The binder covered a largely hydrophobic surface on a ComF family protein from Halomonadaceae. This surface ran from a short helix, across loops bearing tryptophan, leucine and proline side chains, to the end of another helix.

Target sequence: MLREALPGRCHFCLGATASDAPWCEACLVALPWNLPACPRCAEPLPPLTPAGLACGACLSQPPSYVRSRVALRYADDVAQLIQGFKFSASPRAGAVLLALLEHQLRGVEQLPKALVAVPLHPRRARQRGFDQVAWLAERLARRLGVPLVKARRLRHTPSQVGLSRKARHHNVKGAFRVEQALPAHVAILDDIVTTGATCEALAQACQARGATLIEVWAVARTPRQ

Starting minibinder, 90 residues: MNEEELKKILEKYGVNARASYHGVYIFAANIDGYLFVIIAKDDEKIKEILKKYGVNPYTRYGFIIFALDEESKKNFPKILEEILEEIKKQ

In silico complex, binder last:
Amino acid sequence: MLREALPGRCHFCLGATASDAPWCEACLVALPWNLPACPRCAEPLPPLTPAGLACGACLSQPPSYVRSRVALRYADDVAQLIQGFKFSASPRAGAVLLALLEHQLRGVEQLPKALVAVPLHPRRARQRGFDQVAWLAERLARRLGVPLVKARRLRHTPSQVGLSRKARHHNVKGAFRVEQALPAHVAILDDIVTTGATCEALAQACQARGATLIEVWAVARTPRQ
Amino acid sequence: MNEEELKKILEKYGVNARASYHGVYIFAANIDGYLFVIIAKDDEKIKEILKKYGVNPYTRYGFIIFALDEESKKNFPKILEEILEEIKKQ
């Protein structure tokens, strides 16, 4: 019938919900949670890795951000939800994604003083006409009561497909500018984190404007194949 | 126990099975040879049960999350039984 859930219905299974949440607890628990994962970059780790261990990459060459909060792996229902939102701009899909972002922030004691959205790549902007990260960031910042600071891309960056990790890191260096001075504690928001190169480049741009405690927030992390 | 004998022991070790027991959802999946288990409750006694079997869980988002390899999944029925008994007490 309808792809989107009716009011009071779970987005994933269409069953009744007990609250205002867009999901029932059974579907929530069955999402592809990103654990174990590196606390710094959210890289998925082997299943028996002890809690709190950083991945080898972060140990050898730490990123400019100190922590990532990326609760889900880009798989299954989460992948379908994100893809659907990117291409439909459905307010319902956006609301579910926003609720997932808020859910992963439960128990956070110290909120950032500003949110910085990853700007949409120019090629995608021409193709899509919709900036899903900005949509989420605007609403999340309002919900948290913190300012949203815009960043912009300074130059065209080549596709990262086929590049080594080191080449991908270098390829995005100097790719962003933050026009405002930033508070010390900020969070960068993206919808999906892949290699972290974009987040690293934006984190460096944030450091240039005064940020010293930088987090990365996203809905999903790309799982290793 | 019930809820269809805890959904036939989580569809015999994790073919994306889930069931509730006394209001607590348990999810199991087989991922890359590991049995991945989520219990929708953050509870210290459940974590102590897991530690007794040498299992080190992650606690996040209000869940207890753990994985069992081929050898340790042989203990899953016993681990599950103790966890369900603990849930029932509460």

All structures and binding effects were computed and would need confirming by experiment. Each step made substitutions in the template, meaning the best design up to that point.

## Step 1: Y61F

The predicted verdict on Y61F was an impaired binder. Binder Tyr61, in a loop, had rested against target Trp33, Ala71 and Gln104, whereas the variant could not be placed with confidence. Phenylalanine lacks only the hydroxyl, suggesting that this group mattered, although the contacts did not show how. Tyr61 stayed.

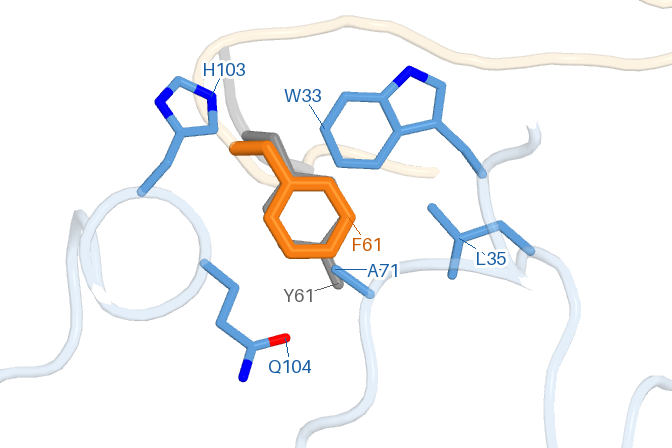
Y61F near target Trp33, Ala71 and Gln104, with the old side chain gray, the new one orange and target residues blue. Throughout, dashed lines are the polar contacts of just the one model drawn; some don't hold up in repeat predictions, and the text doesn't count them.

## Step 2: A67R

Benchmarked against the template, A67R ranked far lower for predicted binding and was dropped. Ala67, on the binder's fourth strand, had only grazed target Pro47 and Leu48. Arginine left the binding arrangement uncertain, perhaps because its charge was costly to bury against these nonpolar residues.

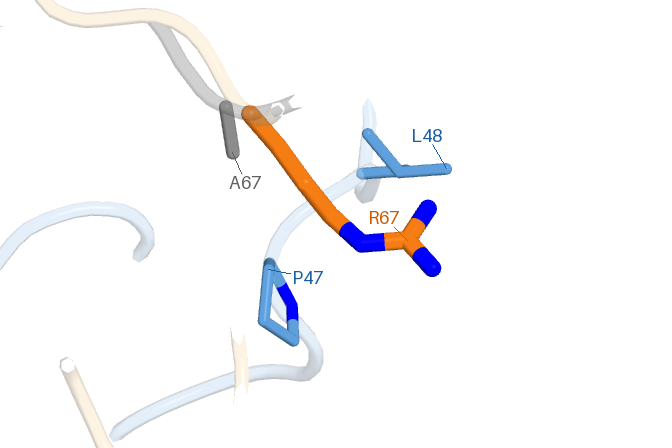
A67R laid onto the template's pose, beside target Pro47 and Leu48.

## Step 3: A40Y

With A40Y installed, the binder was predicted to be far inferior. Its loop residue Ala40 had lightly brushed target Glu25 and Val29, and no reliable complex emerged with tyrosine. The large, rigid ring may not have fitted beside the target helix. Alanine was retained.

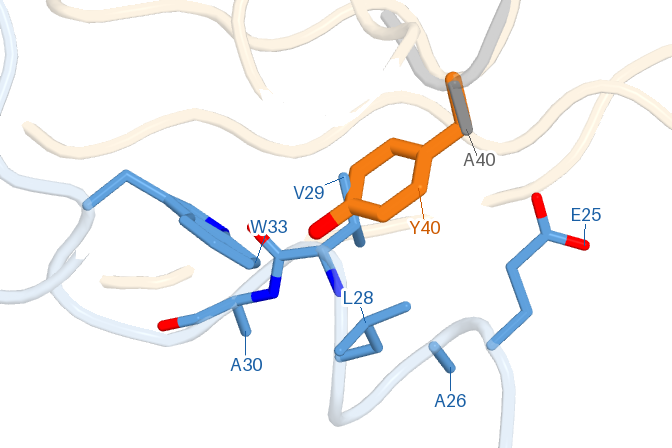
A40Y laid onto the template's pose, near target Glu25, Val29 and Trp33.

## Step 4: F27Y

The computed affinity conferred by F27Y roughly equalled that of the template, which was kept. On the binder's second strand, Phe27 had contacted target Val29 and Ala30, while tyrosine held only Ala30. Neither the added hydroxyl nor the reduced packing seemed to matter much.

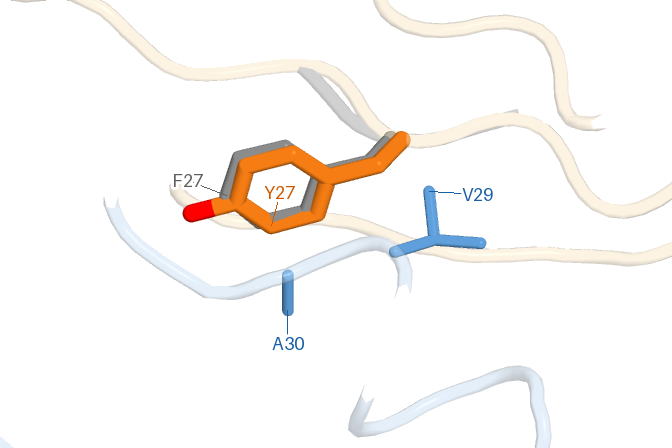
F27Y beside target Val29 and Ala30.

## Step 5: Y25I

The Y25I form was predicted to grip the target about as tightly as the template. Tyrosine and isoleucine at this second-strand position both lay against target Glu25 and Ala26, so the contact apparently did not require a ring. The template kept Tyr25.

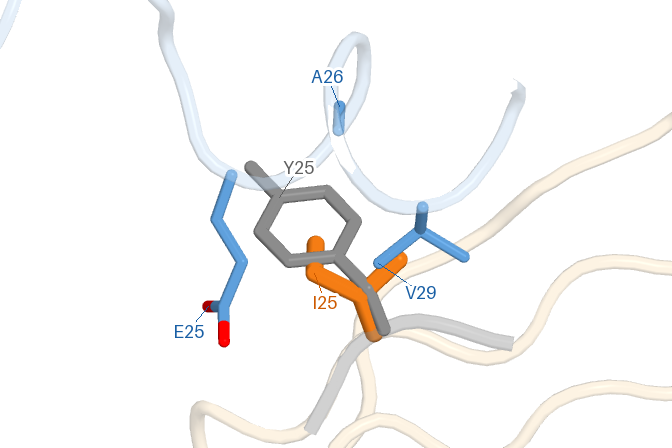
Y25I beside target Glu25, Ala26 and Val29.

## Step 6: Y34M

For Y34M, the computed verdict was a severely impaired binder. Tyr34, on the binder's third strand, had covered target Pro47 and Leu48, and the variant had no dependable placement. Aromatic rings stack well on proline, and flexible methionine probably made a poor substitute for that flat face. It was discarded.

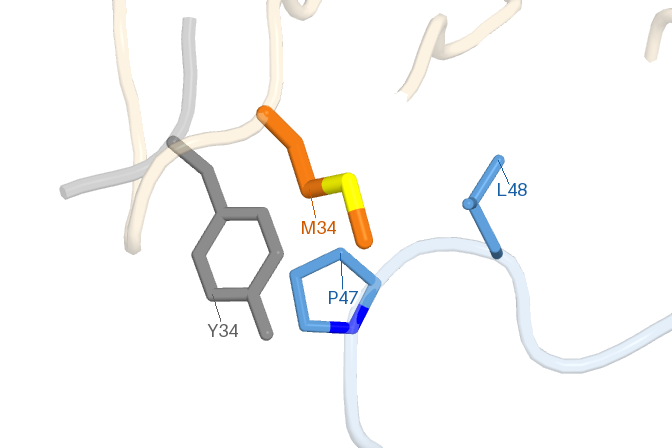
Y34M beside target Pro47 and Leu48.

## Step 7: A67F

Compared with the template, A67F ranked higher for predicted binding. Where the binder's alanine had scarcely reached target Pro47 and Leu48, phenylalanine packed against both and extended to Leu35 and Pro36. It appeared to fill a hydrophobic space that charged arginine had not suited. A67F was carried forward.

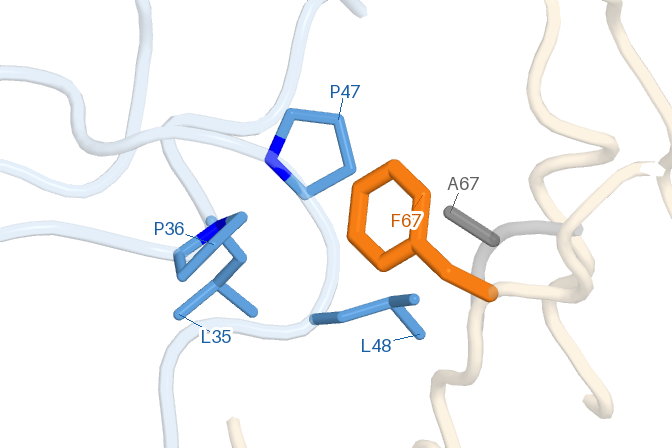
A67F among target Leu35, Pro36, Pro47 and Leu48.

## Step 8: I65F

With I65F in place, the binder was modelled as superior. Ile65, also on its fourth strand, had touched target Leu35; phenylalanine kept that contact and added Trp33. The broader ring likely buried more of this nonpolar patch. I65F joined A67F in the template.

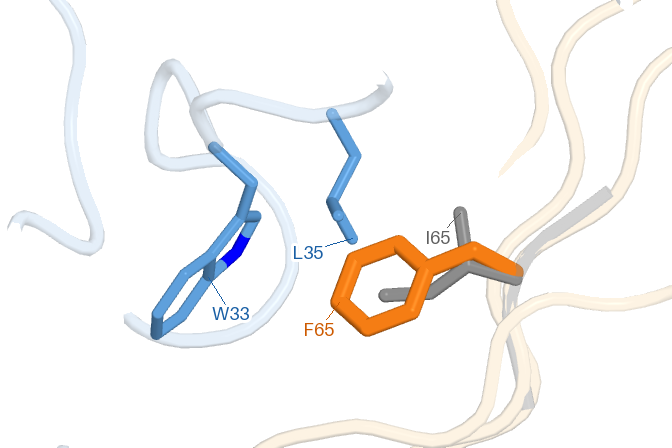
I65F beside target Trp33 and Leu35.

## Step 9: Y25L, Y34W, I38M and Y58M

The predicted affinity conferred by Y25L, Y34W, I38M and Y58M trailed far behind the template's. Binder Tyr25 had met target Glu25 and Ala26, binder Tyr34 had met Pro47 and Leu48, and binder Ile38 had met Val29 and Trp33. The binder's Tyr58 had packed against target Pro36 and Ala51 and hydrogen-bonded to the Thr49 backbone, a bond methionine is poorly equipped to replace. The variant could not be positioned reliably, and no single substitution could be blamed. None was kept.

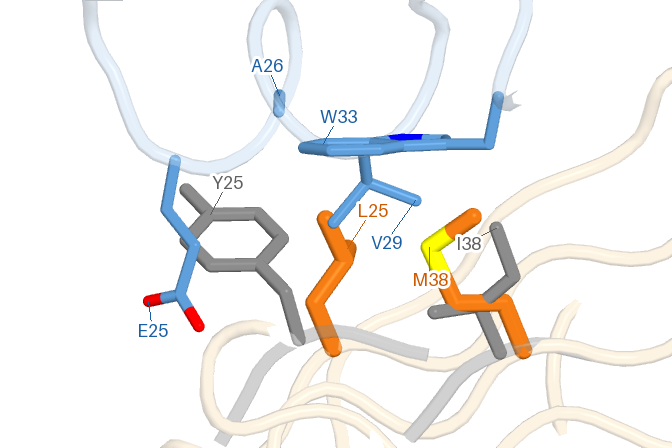
Y25L and I38M near target Glu25, Ala26, Val29 and Trp33.

## Step 10: R18V, Y34V, Y58D and Y61H

The form carrying R18V, Y34V, Y58D and Y61H was expected to grip less tightly than the template. Binder Val18 still touched target Ala26 but lost arginine's hydrogen bond to its backbone. Binder Asp58 kept target Ala51 while giving up Pro36 and the Thr49 bond. Binder Val34 and His61 preserved their predecessors' contacts, and histidine added a hydrogen bond to the target's Gln104 backbone. The losses plausibly outweighed that gain, and the set was dropped.

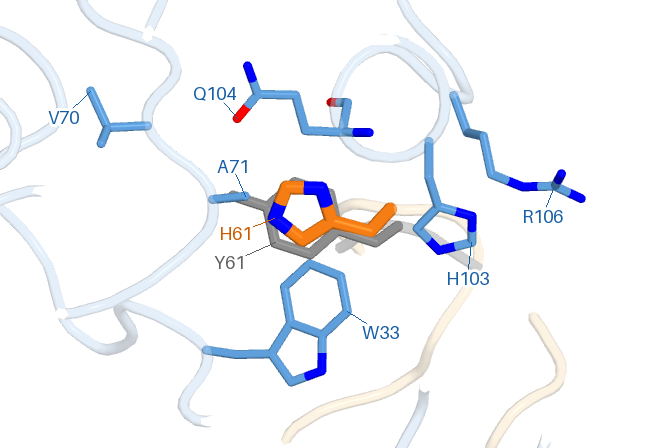
Y61H near target Trp33, Ala71, His103 and Gln104.

## Step 11: I38T, R60P, F63L and F67W

The predicted verdict on I38T, R60P, F63L and F67W together was an improved binder. Binder Trp67 kept phenylalanine's packing against target Pro36, Pro47 and Leu48 and added a hydrogen bond to the Leu35 backbone. Binder Pro60 touched Leu35 as arginine had. The smaller Thr38 retained target Val29 but released Trp33, while binder Leu63 retained Trp33 but released Leu28 and Val29.

Elsewhere, binder Tyr25, Tyr58 and Asp69 gained contact with target Val29, Leu35 and Leu48, respectively. Tryptophan's ring NH can donate a hydrogen bond and may have helped, but its contribution was not isolated. All four substitutions entered the template.

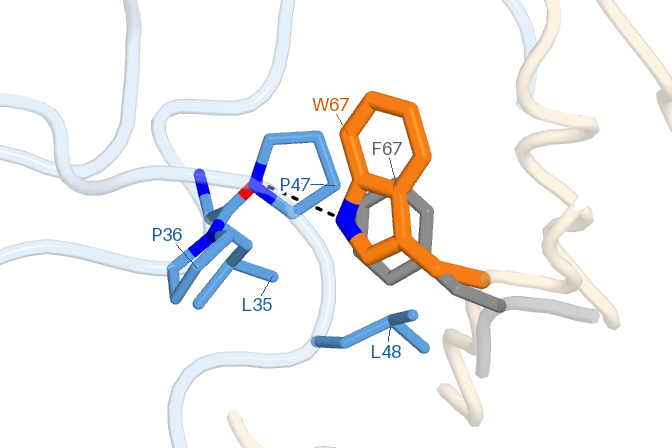
F67W among target Leu35, Pro36, Pro47 and Leu48.

## Step 12: W67L

Set against the new template, W67L ranked far lower for computed binding. Leucine reached only target Pro47, losing Pro36, Leu48 and the hydrogen bond to Leu35. Hydrophobic character alone seemed insufficient without a ring's reach or a donor group, and the binder kept Trp67.

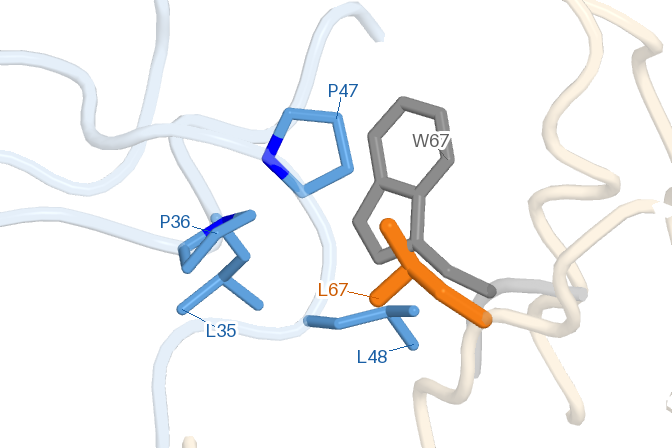
W67L among target Leu35, Pro36, Pro47 and Leu48.

## Step 13: R18M

With R18M installed, the binder was expected to be far inferior. Arg18, on its first strand, had both packed against target Ala26 and hydrogen-bonded to its backbone. The variant yielded no trustworthy pose and was set aside. Methionine, like valine earlier, cannot donate that bond, which may explain the loss.

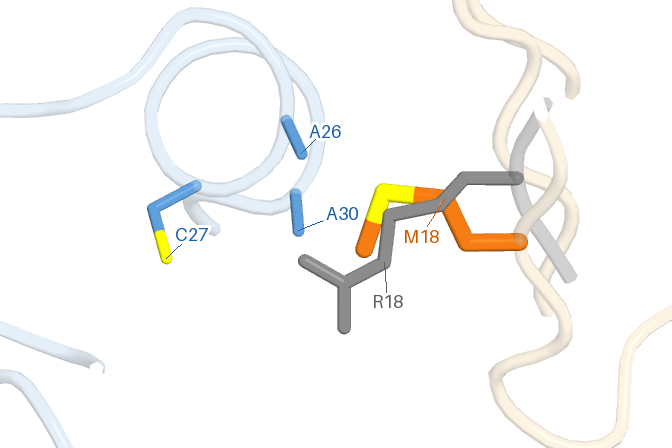
R18M near target Ala26, Cys27 and Ala30.

## Step 14: W67Y

The modelled affinity conferred by W67Y about matched the template's. Tyrosine reproduced the packing against target Pro36, Pro47 and Leu48 and the bond to the Leu35 backbone, although binder Asp69 lost touch with Leu48. Either ring with a hydrogen-bond donor appeared to serve. Trp67 remained in the template.

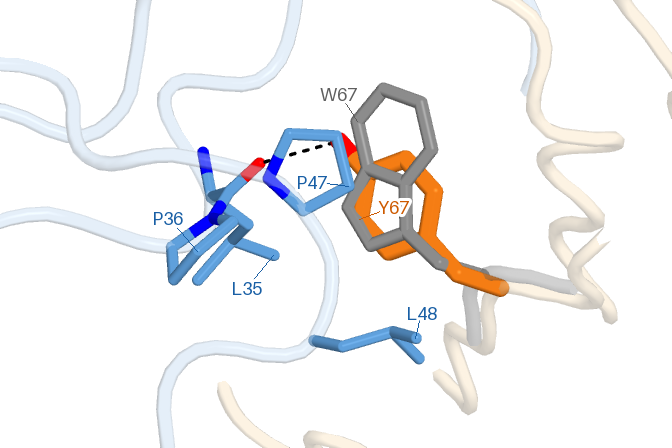
W67Y among target Leu35, Pro36, Pro47 and Leu48.

## Step 15: Y58K, Y61F, L63K and W67D

The form bearing Y58K, Y61F, L63K and W67D was predicted to grip far less tightly, and its position on the target was uncertain. Charges replaced binder side chains that had covered target Trp33, Pro36, Pro47 and Leu48 and bonded to the Leu35 and Thr49 backbones. They probably suited that greasy surface poorly, though Y61F had also been unfavorable alone. The template was unchanged.

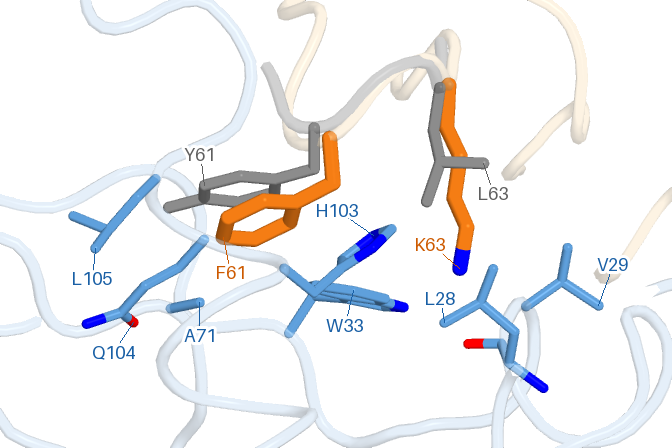
Y61F and L63K laid onto the template's pose, near target Val29, Trp33, Ala71 and Gln104.

## Step 16: A40L

For A40L, the computed verdict was a roughly equivalent binder. Leucine settled against target Glu25 and Val29, which alanine had only skimmed, but binder Leu63 lost contact with target Trp33. The gain and loss may have cancelled. The position thus tolerated leucine, unlike tyrosine in an earlier template, but Ala40 stayed.

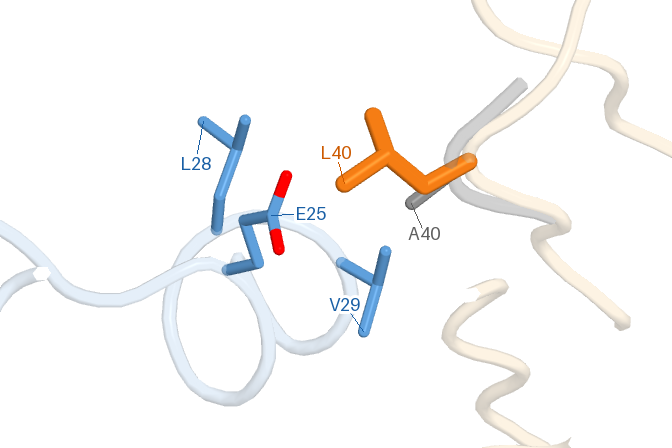
A40L beside target Glu25, Leu28 and Val29.

## Step 17: F27L, F36N, F65Y and D69I

Benchmarked against the template, the variant with F27L, F36N, F65Y and D69I ranked far lower for predicted binding. Binder Leu27, Tyr65 and Ile69 kept their predecessors' partners. Binder Phe36 had been in marginal contact with target Trp33 and Leu35, and asparagine made no lasting contact.

Despite some gains elsewhere, binder Tyr34 lost target Leu48, and binder Tyr58 lost Ala51 and the Thr49 bond. Removing the Phe36 ring may have unsettled its neighbors, but the substitutions could not be judged separately. None was adopted.

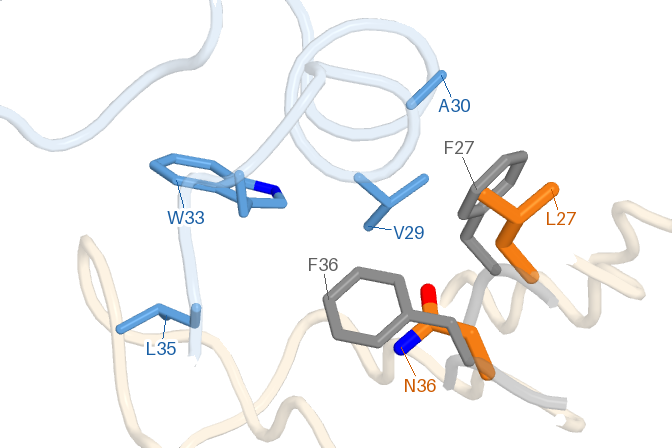
F27L and F36N near target Val29, Ala30, Trp33 and Leu35.

## Step 18: T38M

With T38M in place, the binder was modelled as far inferior. Methionine on the third strand touched target Val29 as threonine had, but binder Tyr25 lost Val29, and the backbone of binder Tyr61 lost its hydrogen bond to target His103. Since isoleucine had also fitted here, the longer, unbranched chain may have displaced nearby contacts. Thr38 was kept.

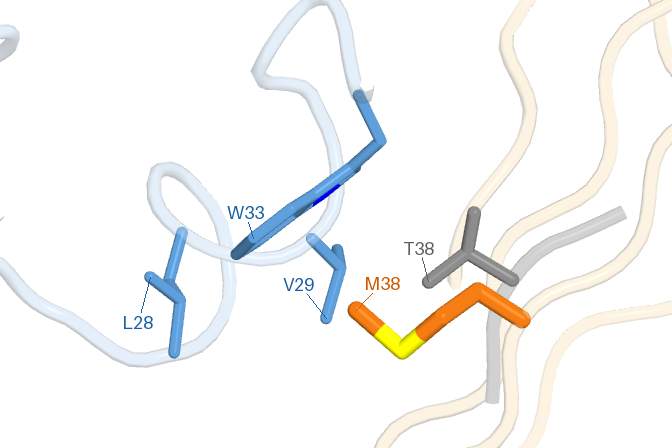
T38M beside target Leu28, Val29 and Trp33.

## The resulting design

The best design was the template from step 11, which carried I38T, R60P, F63L, I65F and A67W relative to the start and ranked far above it for predicted binding. Its interface was modelled with confidence.

Final sequence: MNEEELKKILEKYGVNARASYHGVYIFAANIDGYLFVTIAKDDEKIKEILKKYGVNPYTPYGLIFFWLDEESKKNFPKILEEILEEIKKQ

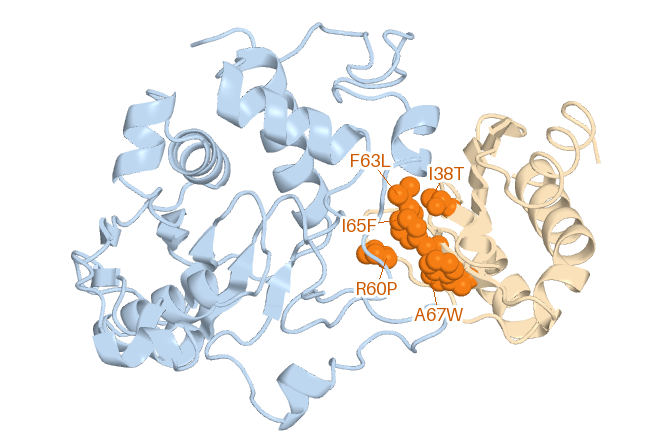
The final complex, with the target pale blue, the binder pale orange and side chains that differ from the start as orange spheres.

The predictions favored aromatic side chains over the target's hydrophobic loops, supported by hydrogen bonds to its backbone. Binder position 67 did best with tryptophan or tyrosine, spanning target Pro36, Pro47 and Leu48 while bonding to Leu35. Position 65 preferred phenylalanine to isoleucine, reaching target Trp33 as well as Leu35. The predictions also favored keeping binder Arg18 for its bond to target Ala26, binder Tyr34 over Pro47 and Leu48, and binder Tyr61 against Trp33, Ala71 and Gln104. Support for the binder's Phe36, Tyr58, Pro60 and Leu63 came only from combined substitutions.

Facing the short target helix, binder position 38 appeared to suit a compact, branched side chain, while positions 25, 27 and 40 accepted isoleucine, tyrosine and leucine, respectively, with little predicted effect. The models disfavored charge or leucine at 67, tyrosine at 40, phenylalanine at 61, and methionine at 18, 34 or 38.